# Mutational analysis of a nanobody designed against a Xanthocytophaga ASCH domain

The target was an ASCH domain-containing protein from Xanthocytophaga, possibly represented by a single domain.

Target sequence: MILTFSKPEFIDKITQGSKIHTIRQDFSNRWKPGRKIDFWLGNPRHTTSHPYAFNQAVCHGTEYIAITRSSEHKVGYVVTVSQDGTTWKLLTPAQTRQLAHNDGLTTEEFYCWFLTDSENFFGKIIHWTQHRYSN

Starting nanobody (VHH), numbered sequentially: QVQLVESGGGLVQAGGSLRLSCTASGRDRNFYFMAWFRQAPGKEREFLATVFLGYNSPYYMDSVKGRFTISRDKGKNTVYLQMDSLKPEDTAVYYCTAPVDDEDFTTYWGQGTQVTVSS

Computed backbone of the complex, before any changes:
């Protein structure tokens, strides 16, 4: 299955292992352990952008993630995670910074990426390592 | 403590509709979102939909998107699941759930309401 990225800097971060997951909605529930990942810069269906594949991995599973704006927190948002949606864990500020870094973003970039056009985001963390947040 | 109470289940023919309600109560508690799950006999719980209470921002799994609508009554801390075009495979116990902003971030569950869809 294809994961598309728009940020060229993710090529090096994925290849070097500093970006170890991505966050997508996955409402069709397509990402499962053992699923092959083809990493692309640009959309392969939009050939005028000159899209290309740059790496491969295997999905190790997913976690649910809910991201919400919050004026009560210095970073301006809160993150909750769940293995299967049955129990949820609120991440500390330190854990939130680590999650953003593992997604290849600063905490400020993470806010802008998920919350600029919406007050919240709900989706899945798609893992290609064994790292987990909901433990 | 927090209490969640589901209602509105019942028996309906295929193609029919039901509206489920979930009322949350609990003093000095904040909810980030409320969600609906279902569990059919012999199956694991299935996540269906969630809504963020501060912003009325619904999210749906594709298995129910376009047939089910989650909504809330801001004044009553109540969440609804409108279920349309019901199918026999929708037969299950439907649960509402909410994580509470407390020291442990405890997830509360209702007792469930039975939905039975006959062909």
């Amino acid at each position: 299955m294809i994961l598309t990225f728009s940020k060229p800097e993710f090529i090096d971060k994925i290849t070097q292992g500093s970006k170890i997951h991505t966050i997508r909605q996955d409402f069709s529930n397509r990402w499962k352990p053992g699923r092959k990942i083809d990493f692309w810069l640009g959309n392969p269906r939009h050939t005028t952008s000159h899209p290309y594949a740059f790496n491969q991995a295997v999905c190790h599973g997913t976690e649910y993630i809910a991201i919400t704006r919050s004026s009560e927190h210095k970073v301006g948002y809160v993150v909750t995670v769940s293995q299967d949606g049955t129990t949820w864990k609120l991440l500390t500020p330190a854990q939130t910074r680590q999650l953003a870094h593992n997604d290849g973003l600063t905490t400020e970039e993470f806010y802008c990426w998920f919350l600029t056009d919406s007050e919240n985001f709900f989706g899945k963390i798609i893992h290609w390592t064994q790292h987990r947040y909901s433990n | 403590q927090v209490q969640l109470v589901e209602s509105g289940g019942g028996l309906v023919q295929a193609g029919g509709s039901l509206r489920l309600s979930c009322t949350a109560s609990g003093r000095d508690r904040n909810f980030y979102f409320m969600a609906w799950f279902r569990q059919a006999p012999g199956k694991e719980r299935e996540f269906l939909a969630t809504v963020f209470l501060g912003y009325n921002s619904p999210y749906y799994m594709d298995s129910v998107k376009g047939r089910f609508t989650i909504s809330r009554d801001k004044g009553k801390n109540t969440v609804y699941l409108q279920m349309d075009s019901l199918k026999p495979e929708d037969t299950a116990v439907y649960y509402c759930t909410a994580p509470v902003d407390d020291e442990d971030f405890t997830t509360y569950w209702g007792q469930g309401t039975q939905v039975t869809v006959s062909s």

All structures and changes in binding reported here were computed, and none was measured.

## 1. Y59L and F105M

In the starting binder, the first baseline, CDR2 residue Y59 packed against target F27, F121 and F122 and hydrogen-bonded to target N120. F105 in CDR3 lay against target T80, W88, K89 and L90. Given Y59L and F105M, the binder was predicted to bind worse. No reliable pose emerged, so the loss of the tyrosine's ring and hydroxyl was only a possible cause.

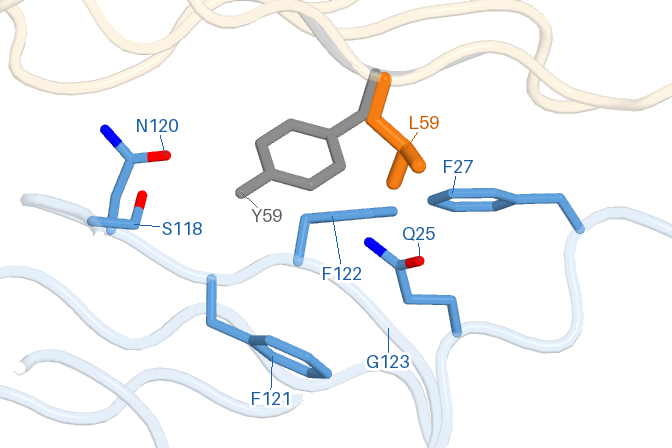
Y59L overlaid on the baseline pose near target F27, N120 and F122, with the old side chain gray, the new one orange and target residues blue. Dashes in these pictures mark polar contacts in a single prediction; a bond that most other predictions lack is treated as absent in the text.

## 2. F33M and Y59I

F33 in the binder's CDR1 contacted target A66 and W88, while Y59 bridged target F27 and the N120–F122 strand. As a variant of the baseline, F33M with Y59I was a weaker predicted binder. It could not be placed with confidence. Both mutations removed rings from beside target aromatics, where non-aromatic chains may have fitted less well.

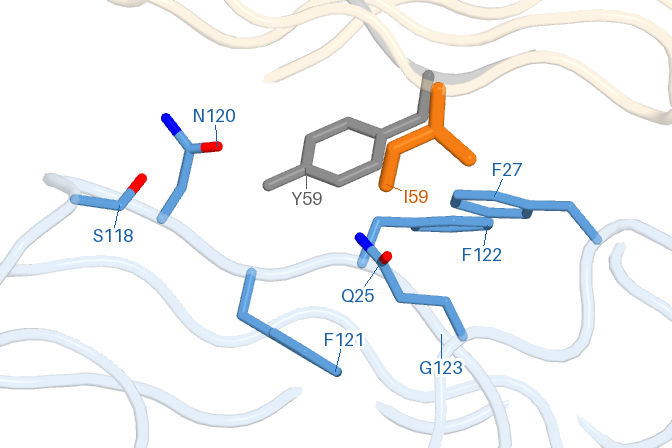
Y59I overlaid on the baseline pose near target F27, N120 and F122.

## 3. G54S and D101E

G54 in CDR2 had no consistent target contact, and D101 in CDR3 sat near the like charge of target E72. Modelled in complex with the target, the G54S/D101E variant was seemingly a much stronger binder, and it became the baseline. The contacts did not explain this: S54 still made no lasting contact, and E101 remained near target E72. Serine may have restrained CDR2, or the longer glutamate may have placed its charge more comfortably.

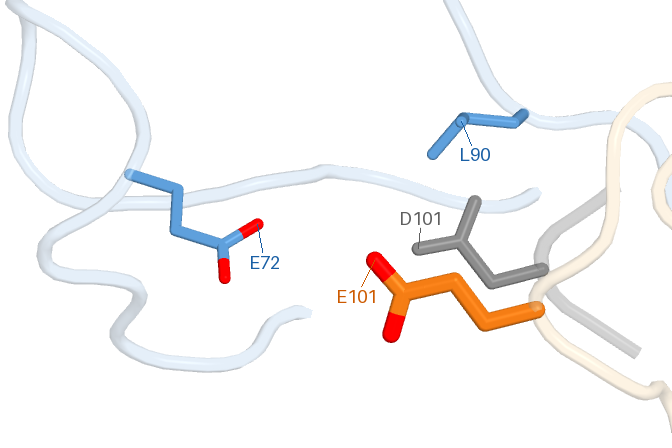
D101E with target E72 and L90.

## 4. P58A and P99V

P58 in CDR2 made no regular contact with the target, whereas P99 in CDR3 rested on target W88. After P58A and P99V, the complex was predicted to form more readily, and both mutations were carried forward. A58 stayed out of contact, and V99 remained on target W88. Binder Y32 gained packing on target A66 and a hydrogen bond to target T68, while F33 left target A66 and Y59 lost packing on target N120 and F121. Removing the prolines may have let the loops settle differently.

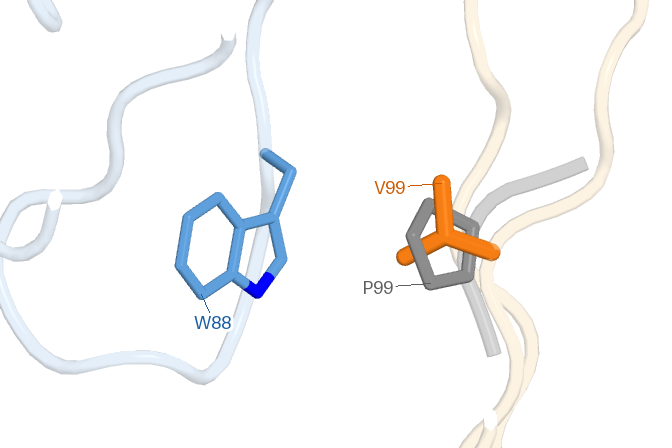
P99V with target W88.

## 5. F52E and F105T

F52 in CDR2 covered target A66, N120 and F122, and F105 now packed on target T80 and L90. With F52E and F105T, the binder was expected to bind far worse. The model gave no dependable pose. Burying a carboxylate against the largely nonpolar patch at target A66 and F122 would plausibly be costly, although the threonine may also have contributed.

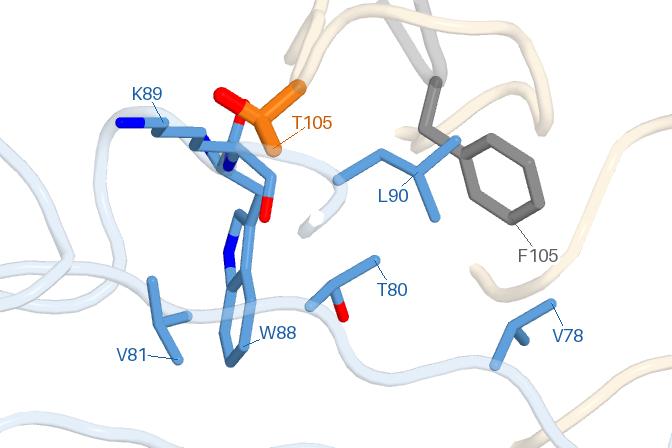
F105T overlaid on the baseline pose near target T80, W88 and L90.

## 6. S57F, Y59F and F105Y

In CDR2, S57 hydrogen-bonded to target N120, and Y59 bonded to that residue's backbone while packing on target F27 and F122. F105 contacted target T80 and L90. Relative to the baseline, S57F/Y59F/F105Y was a far weaker predicted binder. F59 and Y105 kept their predecessors' packing and F57 lay against target N120, but both hydrogen bonds disappeared, as did binder Y32's contact with target A66. This suggested that nonpolar contact was a poor substitute for hydrogen bonding at target N120.

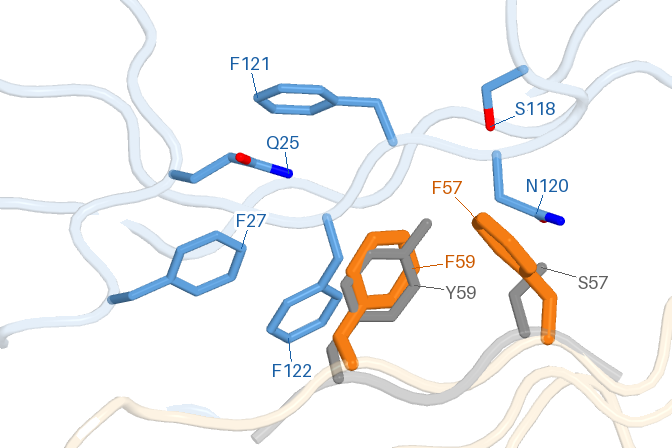
Y59F and S57F with target F27, N120 and F122.

## 7. Y32H and F52V

Y32 in CDR1 spanned target A66, T68, V78 and T80 and hydrogen-bonded to T68. F52 contacted target A66, N120 and F122. The modelled Y32H/F52V variant seemed about equal as a binder, and the baseline was retained. H32 touched only target T68, and V52 only target N120. New packing of binder Y55 on target R69 and of Y59 on target N120 may have compensated, so neither original ring appeared indispensable.

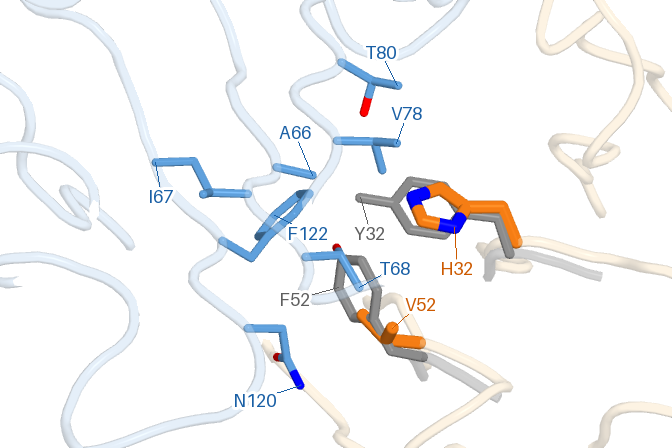
Y32H and F52V with target A66, T68, V78, N120 and F122.

## 8. Y59D and F105L

Binder Y59 lay on target F27 and F122 and bonded to the target N120 backbone, while F105 met target T80 and L90. Following Y59D and F105L, the complex was expected to form much less readily. D59 kept only target F27, and neighboring binder residues M61 and D62 lost some packing. L105 added target W88 and K89, and F33, F37 and F47 also gained contacts. A short, charged residue in the aromatic site at position 59 was therefore the likelier liability.

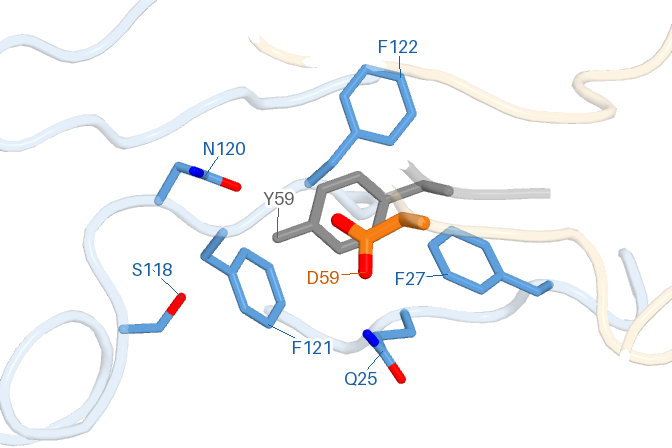
Y59D with target F27, N120 and F122.

## 9. V99L and F105A

Within CDR3, V99 packed on target W88, and F105 on target T80 and L90. Given V99L and F105A, the binder was predicted to bind about as well, and the baseline stood. A105 retained only target L90, but L99 reached target T80 as well as W88, perhaps filling some of the vacated space. Binder Y32 lost its contacts with target A66 and T68, including the hydrogen bond. The ring at position 105 seemed dispensable in this combination.

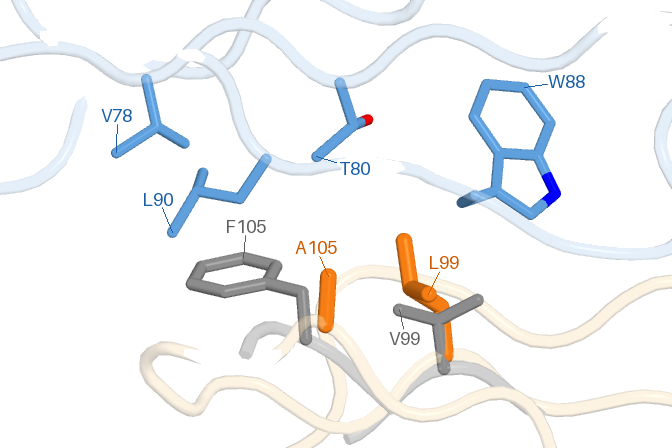
F105A and V99L with target T80, W88 and L90.

## 10. Y32E and F105L

Binder Y32 covered target A66, T68, V78 and T80, the last shared with F105, which also touched target L90. As a variant of the baseline, Y32E with F105L was a much weaker predicted binder. Its position on the target was uncertain. Glutamate may have been ill suited to these uncharged strand residues, although F105L had now appeared in two unfavorable variants and could not be excluded.

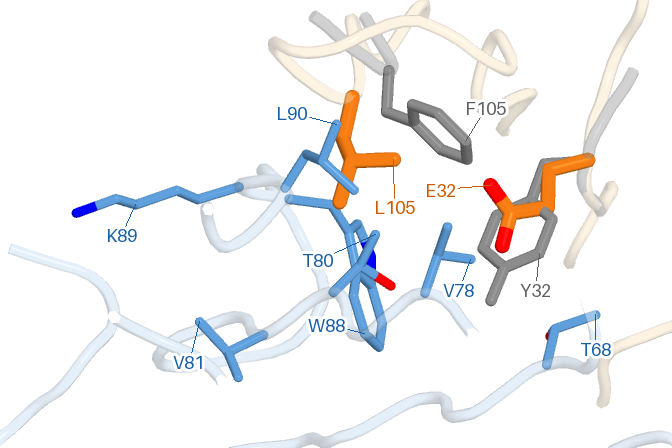
Y32E and F105L overlaid on the baseline pose near target T68, V78, T80 and L90.

## 11. Y32F and F33T

In CDR1, Y32 hydrogen-bonded to target T68 and packed on the surrounding strands, while F33 contacted target W88. In the model, the Y32F/F33T variant was seemingly a far weaker binder. No convincing pose was found. Because variants 7 and 9 had lost the bond to target T68 without a net penalty, removal of the ring beside target W88 was the more plausible cause.

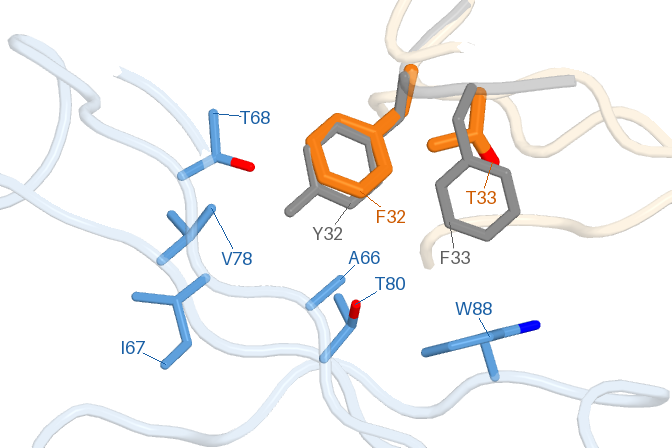
Y32F and F33T overlaid on the baseline pose near target A66, T68 and W88.

## 12. Y32D, F52Y and Y59I

Binder Y32 lay across target A66, T68, V78 and T80, F52 contacted target A66, N120 and F122, and Y59 linked target F27, N120 and F122. After Y32D, F52Y and Y59I, the complex was predicted to form far less readily. The binder had no well-defined pose. An acid at position 32 and isoleucine at 59 had each featured in an earlier decline, so little could be inferred about F52Y.

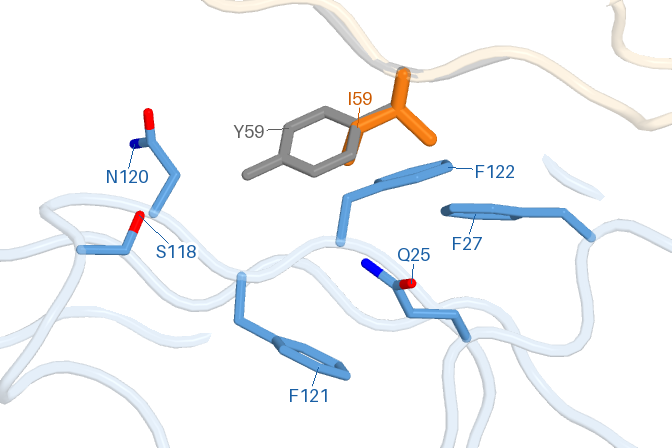
Y59I overlaid on the baseline pose near target F27, N120 and F122.

## 13. Y55N and Y59P

In CDR2, Y55 packed on target T68 and E119, and Y59 combined packing on target F27 and F122 with its bond to the target N120 backbone. With Y55N and Y59P, the binder was expected to bind much worse. P59 still touched both phenylalanines but made no hydrogen bond. N55 exchanged the old packing for a bond to target N120, while binder S57 lost its own. One new bond apparently did not offset these losses, and proline may also have strained the backbone.

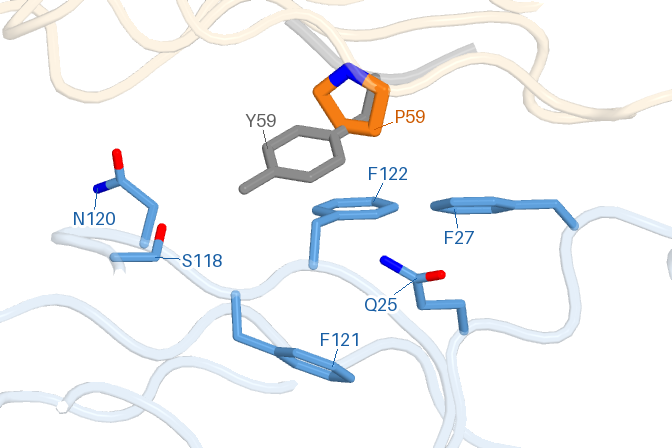
Y59P with target F27, N120 and F122.

## 14. Y55L and F105H

Binder Y55 rested on target T68 and E119, and F105 on target T80 and L90. Compared with the baseline, Y55L/F105H was a weaker predicted binder. L55 moved from target T68 to N120 while keeping E119, and H105 hydrogen-bonded to target T80 and retained L90. Binder Y59 gained packing on target N120, and Y32 left target A66. Leucine may have covered the surface less well than tyrosine, or the new bond may not have repaid the desolvation of histidine.

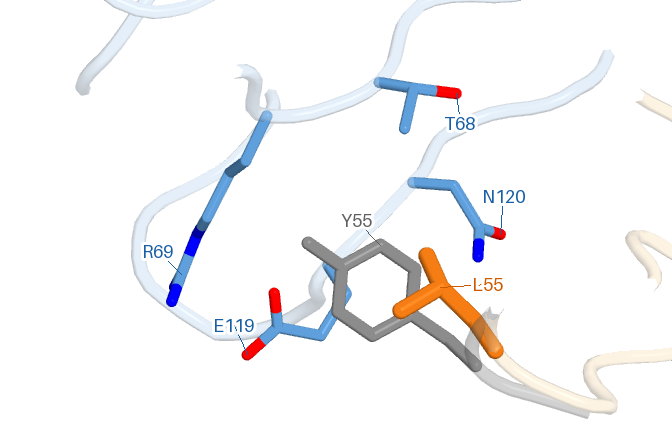
Y55L with target T68, R69, E119 and N120.

## 15. S57T, E103P and F105A

S57 in CDR2 hydrogen-bonded to target N120. In CDR3, E103 only grazed target L90, and F105 packed on target T80 and L90. The modelled S57T/E103P/F105A variant was seemingly a stronger binder and became the baseline. T57 preserved the bond, P103 remained peripheral, and A105 contacted target W88, K89 and L90. Binder F33 regained target A66 and Y59 regained target F121, while Y32 lost target A66 and T68. A stiffer, less acidic CDR3 with a small residue at 105 may have fitted the target loop more closely, but no mutation was isolated.

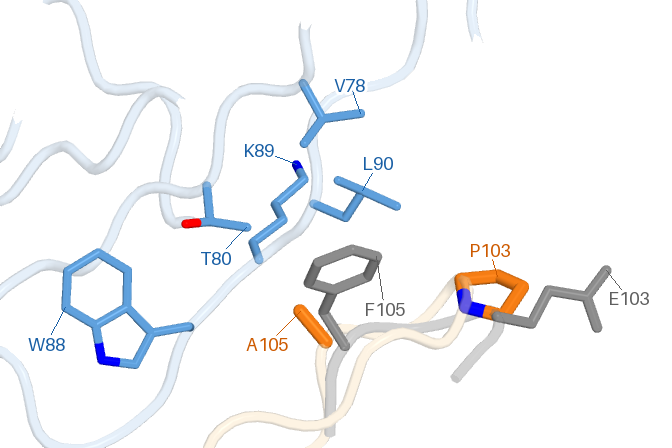
F105A and E103P with target T80, W88, K89 and L90.

## 16. F52I, Y55T and P103I

Binder F52 contacted target A66, N120 and F122, Y55 now packed only on target E119, and P103 brushed target L90. Following F52I, Y55T and P103I, the complex was predicted to form less readily. I52 kept target N120 but traded A66 and F122 for T68, and I103 stayed marginal. T55 and Y59 each gained a hydrogen bond to target N120, while framework F37 left target T86. Since valine at 52 had been tolerated, losing that ring was an incomplete explanation, and the loss of Y55 or P103 may have mattered.

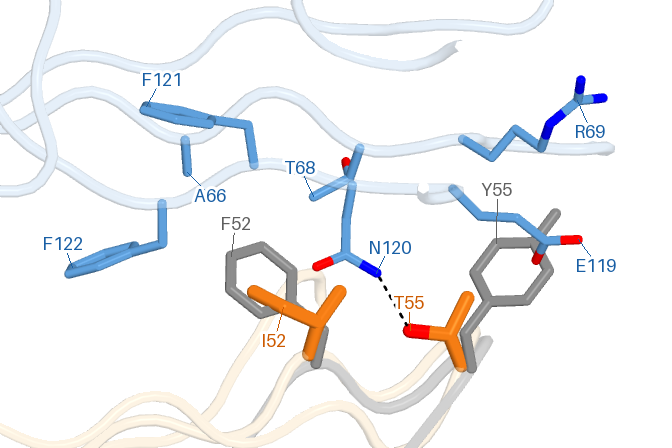
F52I and Y55T with target A66, T68, E119, N120 and F122.

## 17. F33Y, D102N and D104L

Binder F33 packed on target A66 and W88, while D102 and D104 in CDR3 made glancing contact with target L90 and W88, respectively. Given F33Y, D102N and D104L, the binder was expected to bind far worse. No trustworthy pose resulted. As methionine and threonine at 33 had also accompanied declines, that site may have favored phenylalanine's particular shape, although the aspartates could have supported the CDR3 conformation.

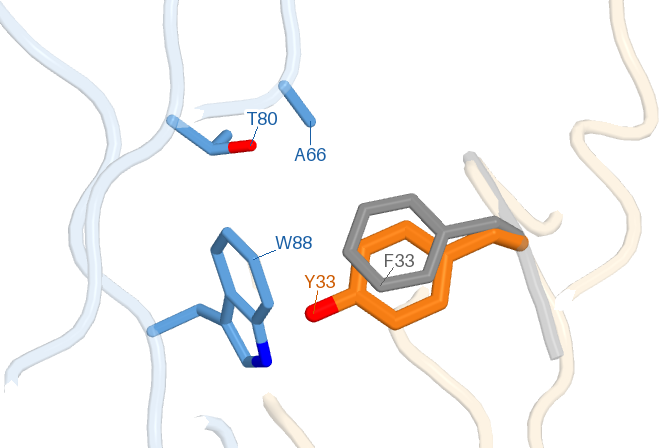
F33Y overlaid on the baseline pose near target A66, T80 and W88.

## Final design and target preferences

Variant 15 was the best design, carrying G54S, S57T, P58A, P99V, D101E, E103P and F105A. It had a confidently modelled interface and was predicted to bind far better than the starting nanobody.

Final sequence: QVQLVESGGGLVQAGGSLRLSCTASGRDRNFYFMAWFRQAPGKEREFLATVFLSYNTAYYMDSVKGRFTISRDKGKNTVYLQMDSLKPEDTAVYYCTAVVEDPDATTYWGQGTQVTVSS

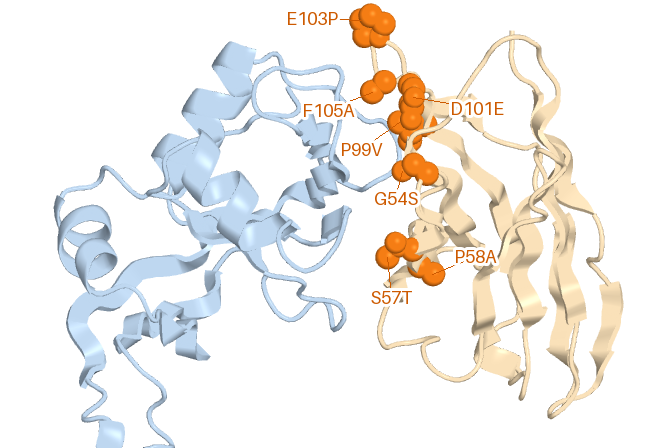
The final complex, with the target pale blue, the binder pale orange and side chains that differ from the start as orange spheres.

The predictions favored aromatic packing around target F27 and F122, together with hydrogen bonds to target N120. Binder Y59 supplied both, and a small hydroxyl-bearing residue at 57 added a bond. F47, T50 and F52 also packed on target F122, and D62 made a backbone hydrogen bond with target F27. These contacts were present from the start.

Around target W88, the predictions favored phenylalanine at binder position 33, an aliphatic residue at 99 and alanine at 105, with T107 and W109 bonding to the backbone of target W88 and T86. Tyrosine was retained at 55, against target E119, and at 32, against target V78 and T80, although histidine at 32 was tolerated alongside valine at 52.

The predictions argued against acidic residues at binder positions 32, 52 and 59, and against replacing F33, Y55 or Y59. Every variant combined mutations, so these preferences remained inferences. Extra contacts alone did not ensure better predicted binding, and the largest gain came from positions 54 and 101, neither of which packed on the target.